The starting design was a 125-residue nanobody modelled against a SusC/RagA family TonB-linked outer membrane protein from Marinilabiliaceae, using a sequence that may represent just one domain.

Target sequence: MKKALLLFAMVTFMSMSSFTGEKNNKAKATVVAKTSINGSVMDETTGETLVGVEVILEGTDLKTYTDFDGHFTFDGVSVGKYTVNAKLISYNEIKGRELKVEASTHNHIAFKMKQANK

Starting nanobody: QVQLQESGGGLVQPGGSLRLSCAASGFTISTYDMGWFRQAPGKEREFVAASYARRGITNYADSVKGRFTISTDNAKNTVYLQMNSLNSGDTAVYYCAALPSSPDSKTKGRRRVYWGQGTQVTVSS

Co-folded model of the target and the binder:
């Protein structure tokens, strides 16, 4: 009796709290599909990693820049299809690169950029 | 022996200005891409500005464009970040970074990034 009552109280109340907090549960359930994108940018001709490349997920507020290793990360990305743009001074801009973001943890994209006037 | 030493951080009011300095030793900044990155509490380190020595150009993150200016003084082997119109979103530890700007040779796969220790910038009333 004592043990069963304790188990019911803890489990049911936690579950009921989740149910009664429907607003919070809905918000968290919506965010469950969040994942990340990891990528890299290099010079197409030399293979040199490119720092400070502006990377934009079109149609979102998400913008980042490559680090000194040429790497970038977007966190908190919802599952979906995105168009990714990459821009760096003295390089031809990459526009319209499509990326399908899935719930997996391995959403990776690599850019090879050509120097402008080369 | 490569060393980067930042200075000039501190507490500043919103709308105020600060100038960060990064003194380099063990290499000549004129052959390096020099940059500023920042890290706010609980966030990933993010790009702020870069000076690409061999190309003679600068680049900025959109969030600081028009407010921040990177510059270099080759005689003092020092890179600067002038920060104007500061707001609370600029509160972070600011790091100076250096990367050899040579595009060729045997160092391609070994291009080591050198980092300073960071200087705190706090924008608060």
């Amino acid at each position: 009796m004592k043990k069963a009552l304790l188990l019911f109280a803890m489990v049911t109340f936690m579950s009921m709290s989740s149910f009664t907090g429907e607003k919070n549960n809905k918000a968290k359930a919506t965010v469950v599909a969040k994942t990340s994108i990891n990528g890299s940018v290099m010079d197409e001709t030399t293979g040199e990693t490119l720092v400070g490349v502006e990377v934009i997920l079109e149609g979102t507020d998400l913008k980042t820049y490559t680090d000194f290793d040429g790497h970038f990360t977007f966190d908190g990305v919802s599952v979906g299809k995105y168009t990714v743009n990459a821009k760096l001074i003295s390089y031809n801009e990459i526009k319209g690169r499509e990326l399908k973001v899935e719930a997996s943890t391995h959403n990776h994209i690599a850019f090879k950029m050509k120097q402008a006037n080369k | 022996q490569v060393q980067l030493q930042e200075s000039g951080g501190g507490l500043v009011q919103p709308g105020g200005s600060l100038r960060l300095s990064c003194a380099a030793s063990g290499f000549t900044i004129s052959t390096y891409d020099m940059g500023w990155f920042r890290q706010a509490p609980g966030k990933e380190r993010e790009f702020v500005a870069a000076s690409y020595a061999r190309r003679g150009i600068t680049n900025y993150a959109d969030s600081v464009k028009g407010r921040f200016t990177i510059s270099t003084d080759n005689a003092k082997n020092t890179v600067y970040l002038q920060m104007n119109s500061l707001n609370s979103g600029d509160t972070a530890v600011y790091y100076c970074a250096a990367l050899p700007s040579s595009p060729d040779s045997k160092t391609k796969g070994r291009r080591r990034v050198y980092w300073g220790q960071g200087t705190q910038v706090t924008v608060s009333s």

Numbering runs sequentially along each chain, with no antibody scheme. All structures and changes in binding came from computation, and none was measured at the bench.

The nanobody sat on the target using both its framework and its CDR loops. Framework F37 lay against target D67 and F68, while A97, L99 and V113 of CDR3 also gathered around F68. Framework F47 covered target G52 and Y65, and A61 rested on Y65. From CDR2, Y52 leaned on target V51 and hydrogen-bonded to its backbone, and N59 bonded to the backbone of target G52. Binder D62 made a salt bridge with target K63 and a backbone hydrogen bond to Y65. Binder D33, E44 and D62 lay near like charges on target E48, D75 and E54, respectively.

## Mutant 1: G35L and P103A

In the G35L/P103A variant, predicted recognition of the target was poorer than in the starting design. G35 in CDR1 had grazed target F68, and P103 in CDR3 had made no consistent contact. The mutant could not be placed reliably. Leucine may have crowded F68, or losing proline may have loosened the loop, but the two effects could not be separated.

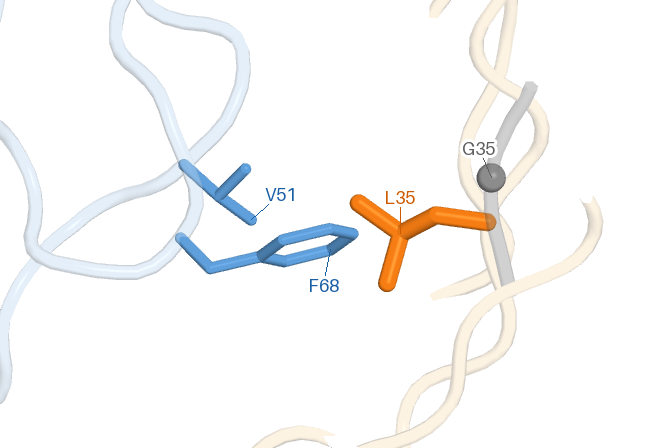
G35L near target V51 and F68, with the old side chain gray, the new one orange and target residues blue. These views use one predicted model apiece and draw its polar contacts as dashes; the description keeps to bonds found in a majority of the models.

## Mutant 2: R111N

The R111N form was predicted to grip the target about as tightly as the starting design, which remained the current lead. R111 in CDR3 had only brushed target E48 and T49, so little seemed to be lost when the shorter asparagine made no lasting contact.

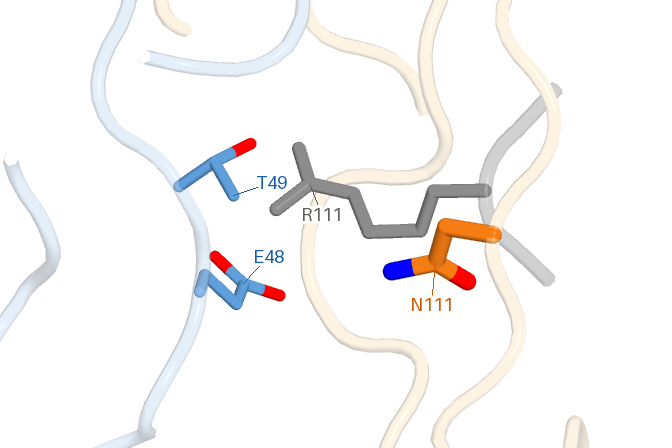
R111N beside target E48 and T49.

## Mutant 3: Y52D

With Y52D, modelled binding appeared diminished. The CDR2 tyrosine had supplied both packing and a backbone hydrogen bond at target V51, and the mutant had no dependable pose. A short, charged aspartate was probably a poor replacement for a ring lying on a hydrophobic side chain.

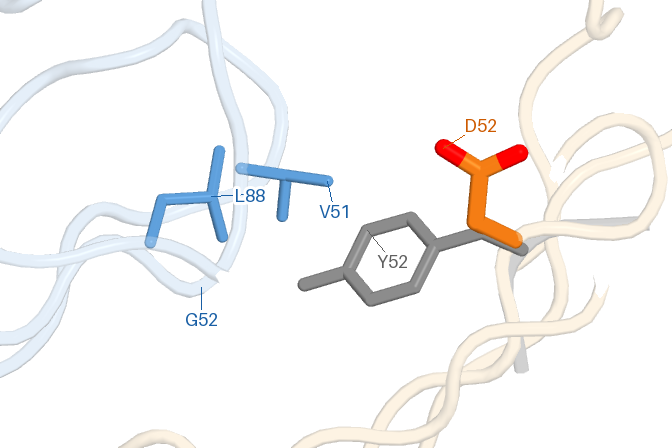
Y52D laid onto the earlier design's pose, with target V51, G52 and L88.

## Mutant 4: R55T

In this model, R55T appeared to leave the binder worse at binding the target. R55 in CDR2 had made only glancing contact with target Y91, yet the threonine mutant could not be positioned with confidence. So light a contact did not explain the loss.

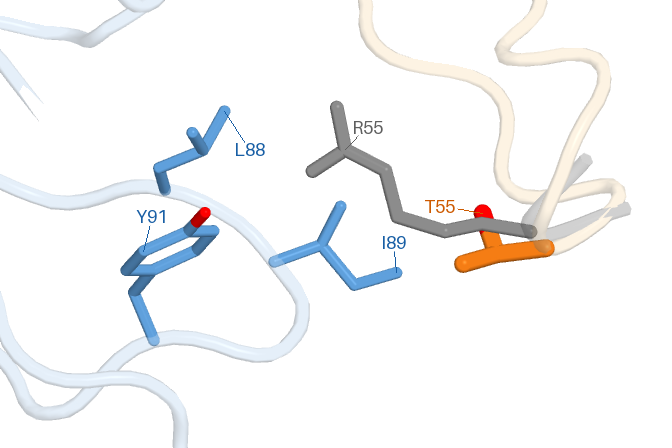
R55T laid onto the earlier design's pose, with target L88, I89 and Y91.

## Mutant 5: R55W

In the R55W variant, computed recognition was also poorer. Tryptophan offered a broad ring where arginine had skimmed target Y91, but no reliable pose emerged. Since small and large replacements both fared worse, arginine's charge or flexible reach may have mattered on this acidic target.

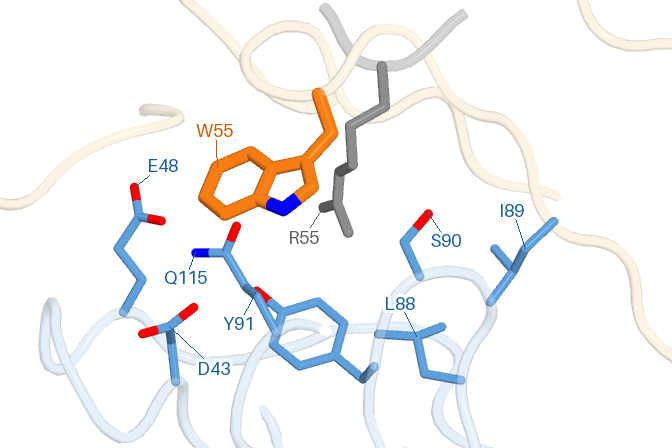
R55W with target D43, E48, L88, I89, S90, Y91 and Q115.

## Mutant 6: I57F

The I57F form was predicted to grip the target more tightly, and it became the current lead. In CDR2, isoleucine had just reached target I89 and S90, whereas phenylalanine lay against both and extended to Y91. Binder F37 and F47 also picked up target V51, and P103 met target E48. The larger nonpolar side chain probably covered this loop better and helped the binder settle.

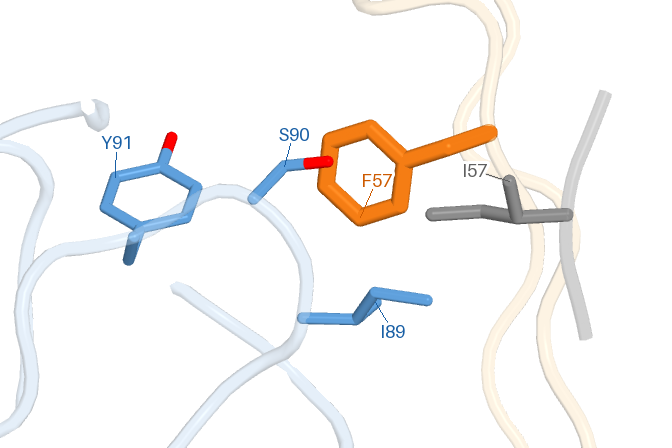
I57F against target I89, S90 and Y91.

## Mutant 7: A50V

With A50V, predicted binding appeared essentially unaffected, so the substitution was not kept. Alanine in CDR2 had grazed target V51, and valine pressed on both V51 and F68. Binder F37 lost V51, however, suggesting that one hydrophobic contact had been traded for another.

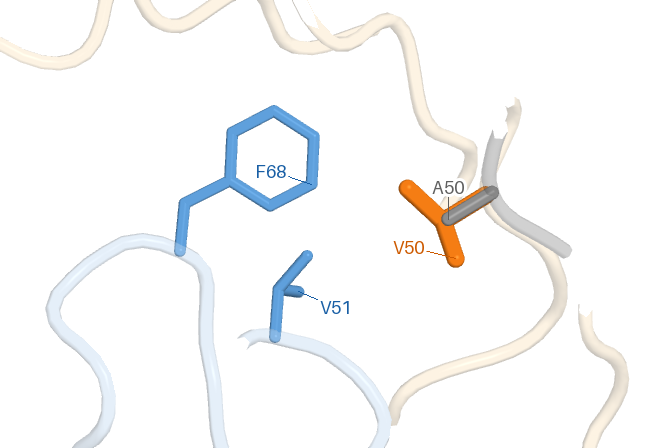
A50V beside target V51 and F68.

## Mutant 8: L99I

In this model, L99I appeared to leave the binder no better or worse at binding than the current lead. Both isomers rested on target F68 from CDR3, although binder P103 lost its contact with target E48. At the same volume, a change in branching seemed to matter little.

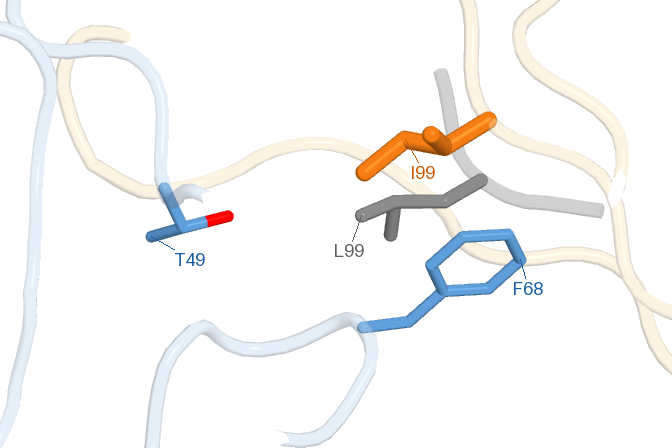
L99I near target T49 and F68.

## Mutant 9: N59L

In the N59L variant, predicted recognition was intact but unimproved, and the current lead stood. Asparagine had bonded to the target G52 backbone and touched L88 and I89. Leucine packed against the same residues but could not hydrogen-bond. Binder R55 gained a salt bridge to target D43, while F37 lost target V51 and F57 lost S90 and Y91. These changes may have roughly cancelled.

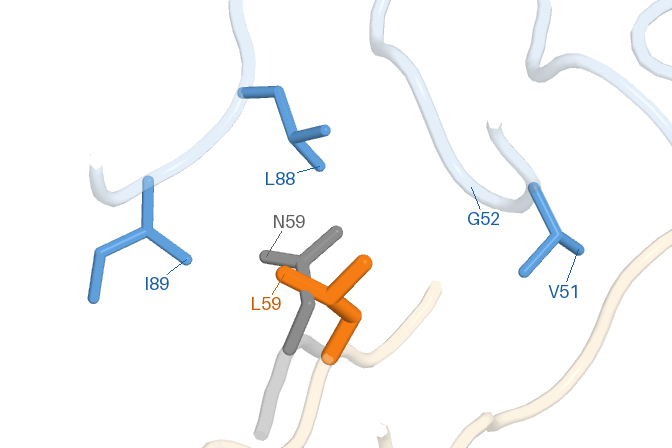
N59L among target V51, G52, L88 and I89.

## Mutant 10: Y52I and F57H

The Y52I/F57H form was predicted to grip less tightly than the current lead, and its pose was uncertain. Isoleucine lacked the hydroxyl that could bond to target V51, and histidine put a smaller, more polar ring where F57 had covered target I89, S90 and Y91. Y52D made position 52 a reasonable suspect, but either substitution could have contributed.

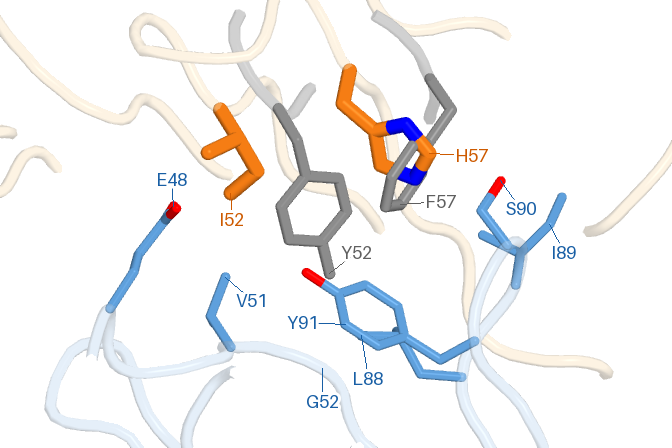
Y52I and F57H with target E48, V51, G52, L88, I89, S90 and Y91.

## Mutant 11: F57T and L99I

With F57T and L99I, computed binding appeared about unchanged, and neither was carried forward. I99 stayed on target F68, but threonine gave up phenylalanine's contacts with target I89, S90 and Y91. Binder F37 lost target V51, N59 lost L88, and D33 approached the like-charged E48. The contacts did not explain why the mutant held up, which cautions against treating the ring at 57 as essential.

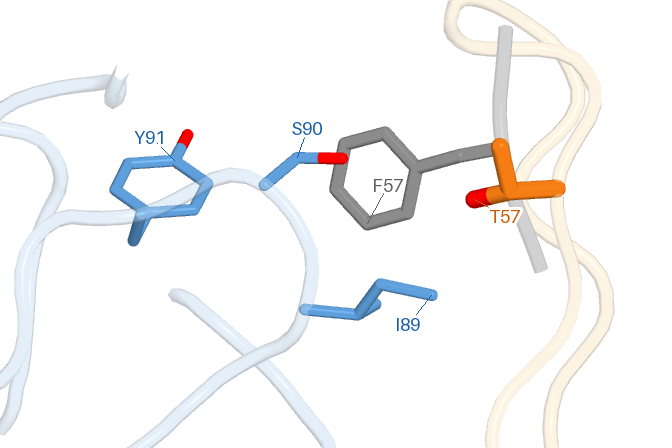
F57T near target I89, S90 and Y91.

## Mutant 12: L99F

In this model, L99F appeared to leave the binder worse at binding. Leucine had fitted against target F68, whereas the phenylalanine mutant had no trustworthy pose. Since isoleucine was tolerated, the likely problem was too much bulk where other binder side chains already surrounded F68.

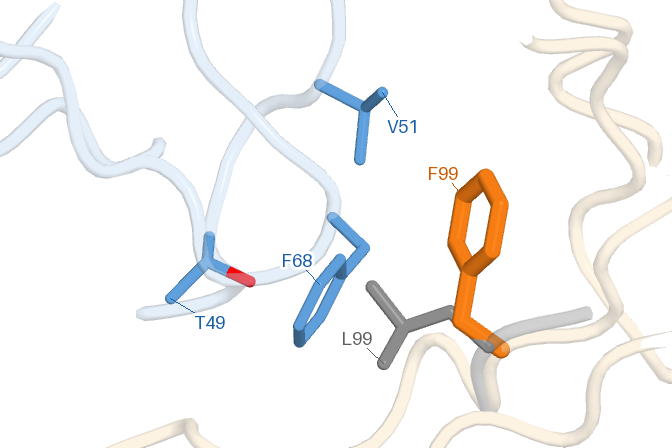
L99F near target T49, V51 and F68.

## Mutant 13: R111A

In the R111A variant, predicted recognition was intact, with no gain to carry forward. In the current lead, R111 hydrogen-bonded to both the side chain and backbone of target T49, and alanine kept no stable contact. As with R111N, the arginine seemed dispensable, perhaps because water could satisfy the same polar groups.

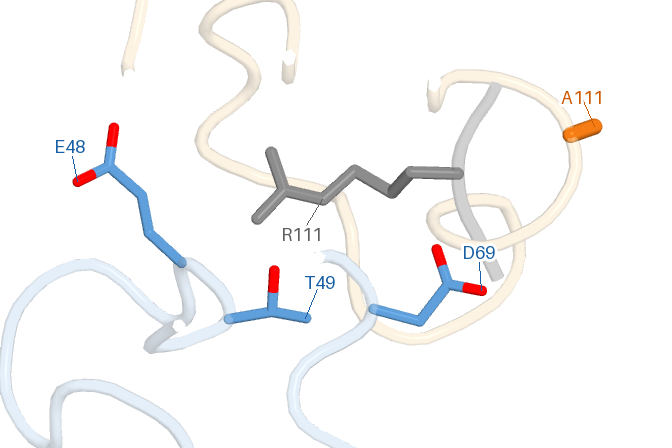
R111A with target E48, T49 and D69.

## Mutant 14: R54H

The R54H form was expected to grip about as tightly as the current lead and did not replace it. R54 in CDR2 had formed a salt bridge with target E48, while histidine made no persistent contact. That ion pair apparently contributed little, as is common at a protein's surface.

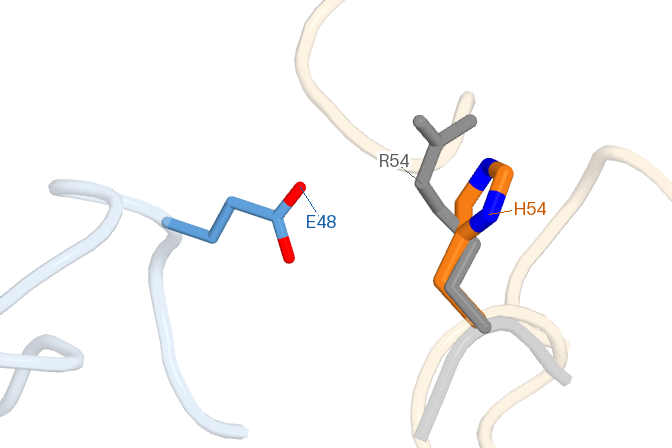
R54H near target E48.

## Mutant 15: F57M and L99G

With F57M and L99G, predicted binding appeared greatly enhanced, and this mutant became the current lead. Methionine kept target I89 and S90 but not Y91, and glycine only grazed target F68, where leucine had packed. Binder D33 now lay against F68, though also near the like-charged E48, and R55 exchanged a salt bridge with E48 for a hydrogen bond to target S90. Binder F37 lost target V51, and N59 lost L88.

Removing the leucine may have let F68 sit closer to D33, while flexible methionine may have accommodated R55 beside S90. Neither substitution was tried alone, so the credit belonged to the pair.

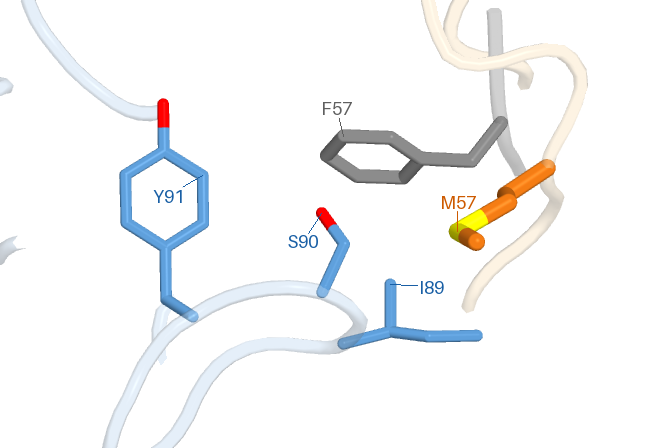
F57M against target I89, S90 and Y91.

## Mutant 16: N59L

In this model, N59L appeared to leave the new lead much worse at binding. Leucine again packed against target G52, L88 and I89 at the cost of the G52 backbone hydrogen bond. This time binder R55 and M57 both lost target S90, and R111 lost a salt bridge with target E48. The same substitution had been neutral earlier, so this arrangement of CDR2 probably depended more on asparagine as an anchor.

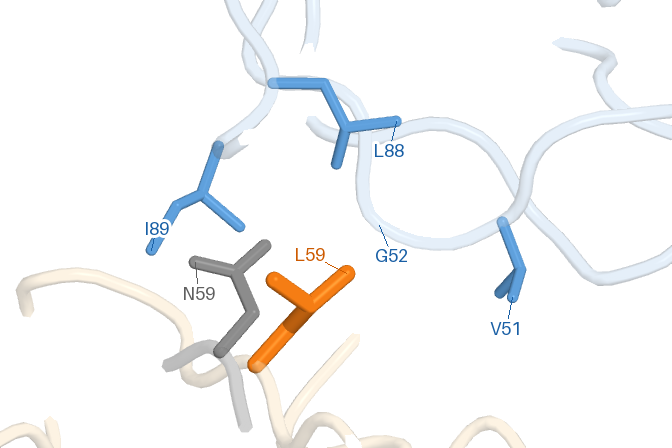
N59L with target V51, G52, L88 and I89.

## Mutant 17: Y52W and G99A

In the Y52W/G99A variant, predicted recognition was far poorer than in the current lead. Tryptophan lay on target V51 and L88 but lost tyrosine's hydrogen bond to the V51 backbone, and alanine restored packing against target F68. Binder R55 left target S90 for salt bridges with D43 and E48, and R111 came off F68. The missing hydrogen bond or the added bulk at either position could have been responsible.

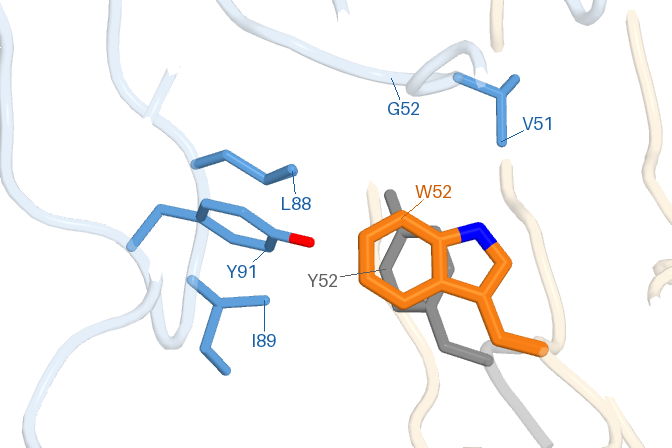
Y52W with target V51, G52, L88, I89 and Y91.

## The resulting design

The best design overall was mutant 15, which differed from the start by I57M and L99G. Its interface was modelled with confidence, and its predicted binding was far better than the starting design's.

Final nanobody: QVQLQESGGGLVQPGGSLRLSCAASGFTISTYDMGWFRQAPGKEREFVAASYARRGMTNYADSVKGRFTISTDNAKNTVYLQMNSLNSGDTAVYYCAAGPSSPDSKTKGRRRVYWGQGTQVTVSS

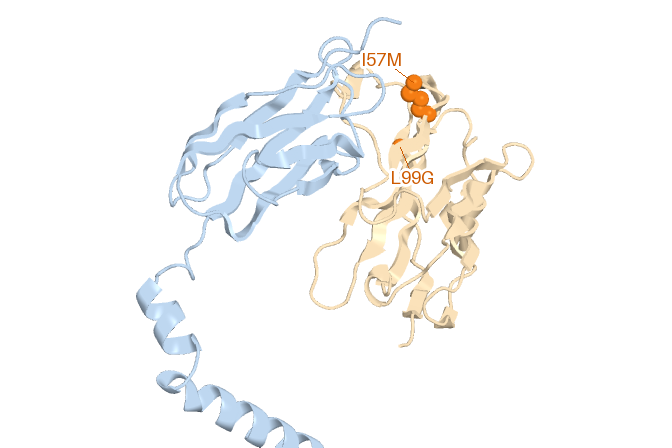
The final complex, with the target pale blue, the binder pale orange and side chains that differ from the start as orange spheres.

The predictions favored a binder that enclosed target F68 without crowding it. D33, F37, A97, R111 and V113 surrounded that ring, and position 99 did best as glycine, at least alongside M57. Binder F47 and A61 covered target Y65, with D62 paired to target K63 nearby. At target V51 and G52, the preference was for side chains that could both pack and hydrogen-bond to the backbone, namely Y52 and N59. The target loop from I89 to Y91 was best served by a flexible, nonpolar methionine at 57 and arginine at 55.

The predictions argued against an aromatic ring at 99, against replacing Y52 or R55, and against leucine at 59 once M57 and G99 were present. Polar contacts from R54 and R111 to target E48 and T49 seemed optional where tested, and extra packing or salt bridges were no guarantee of better predicted binding.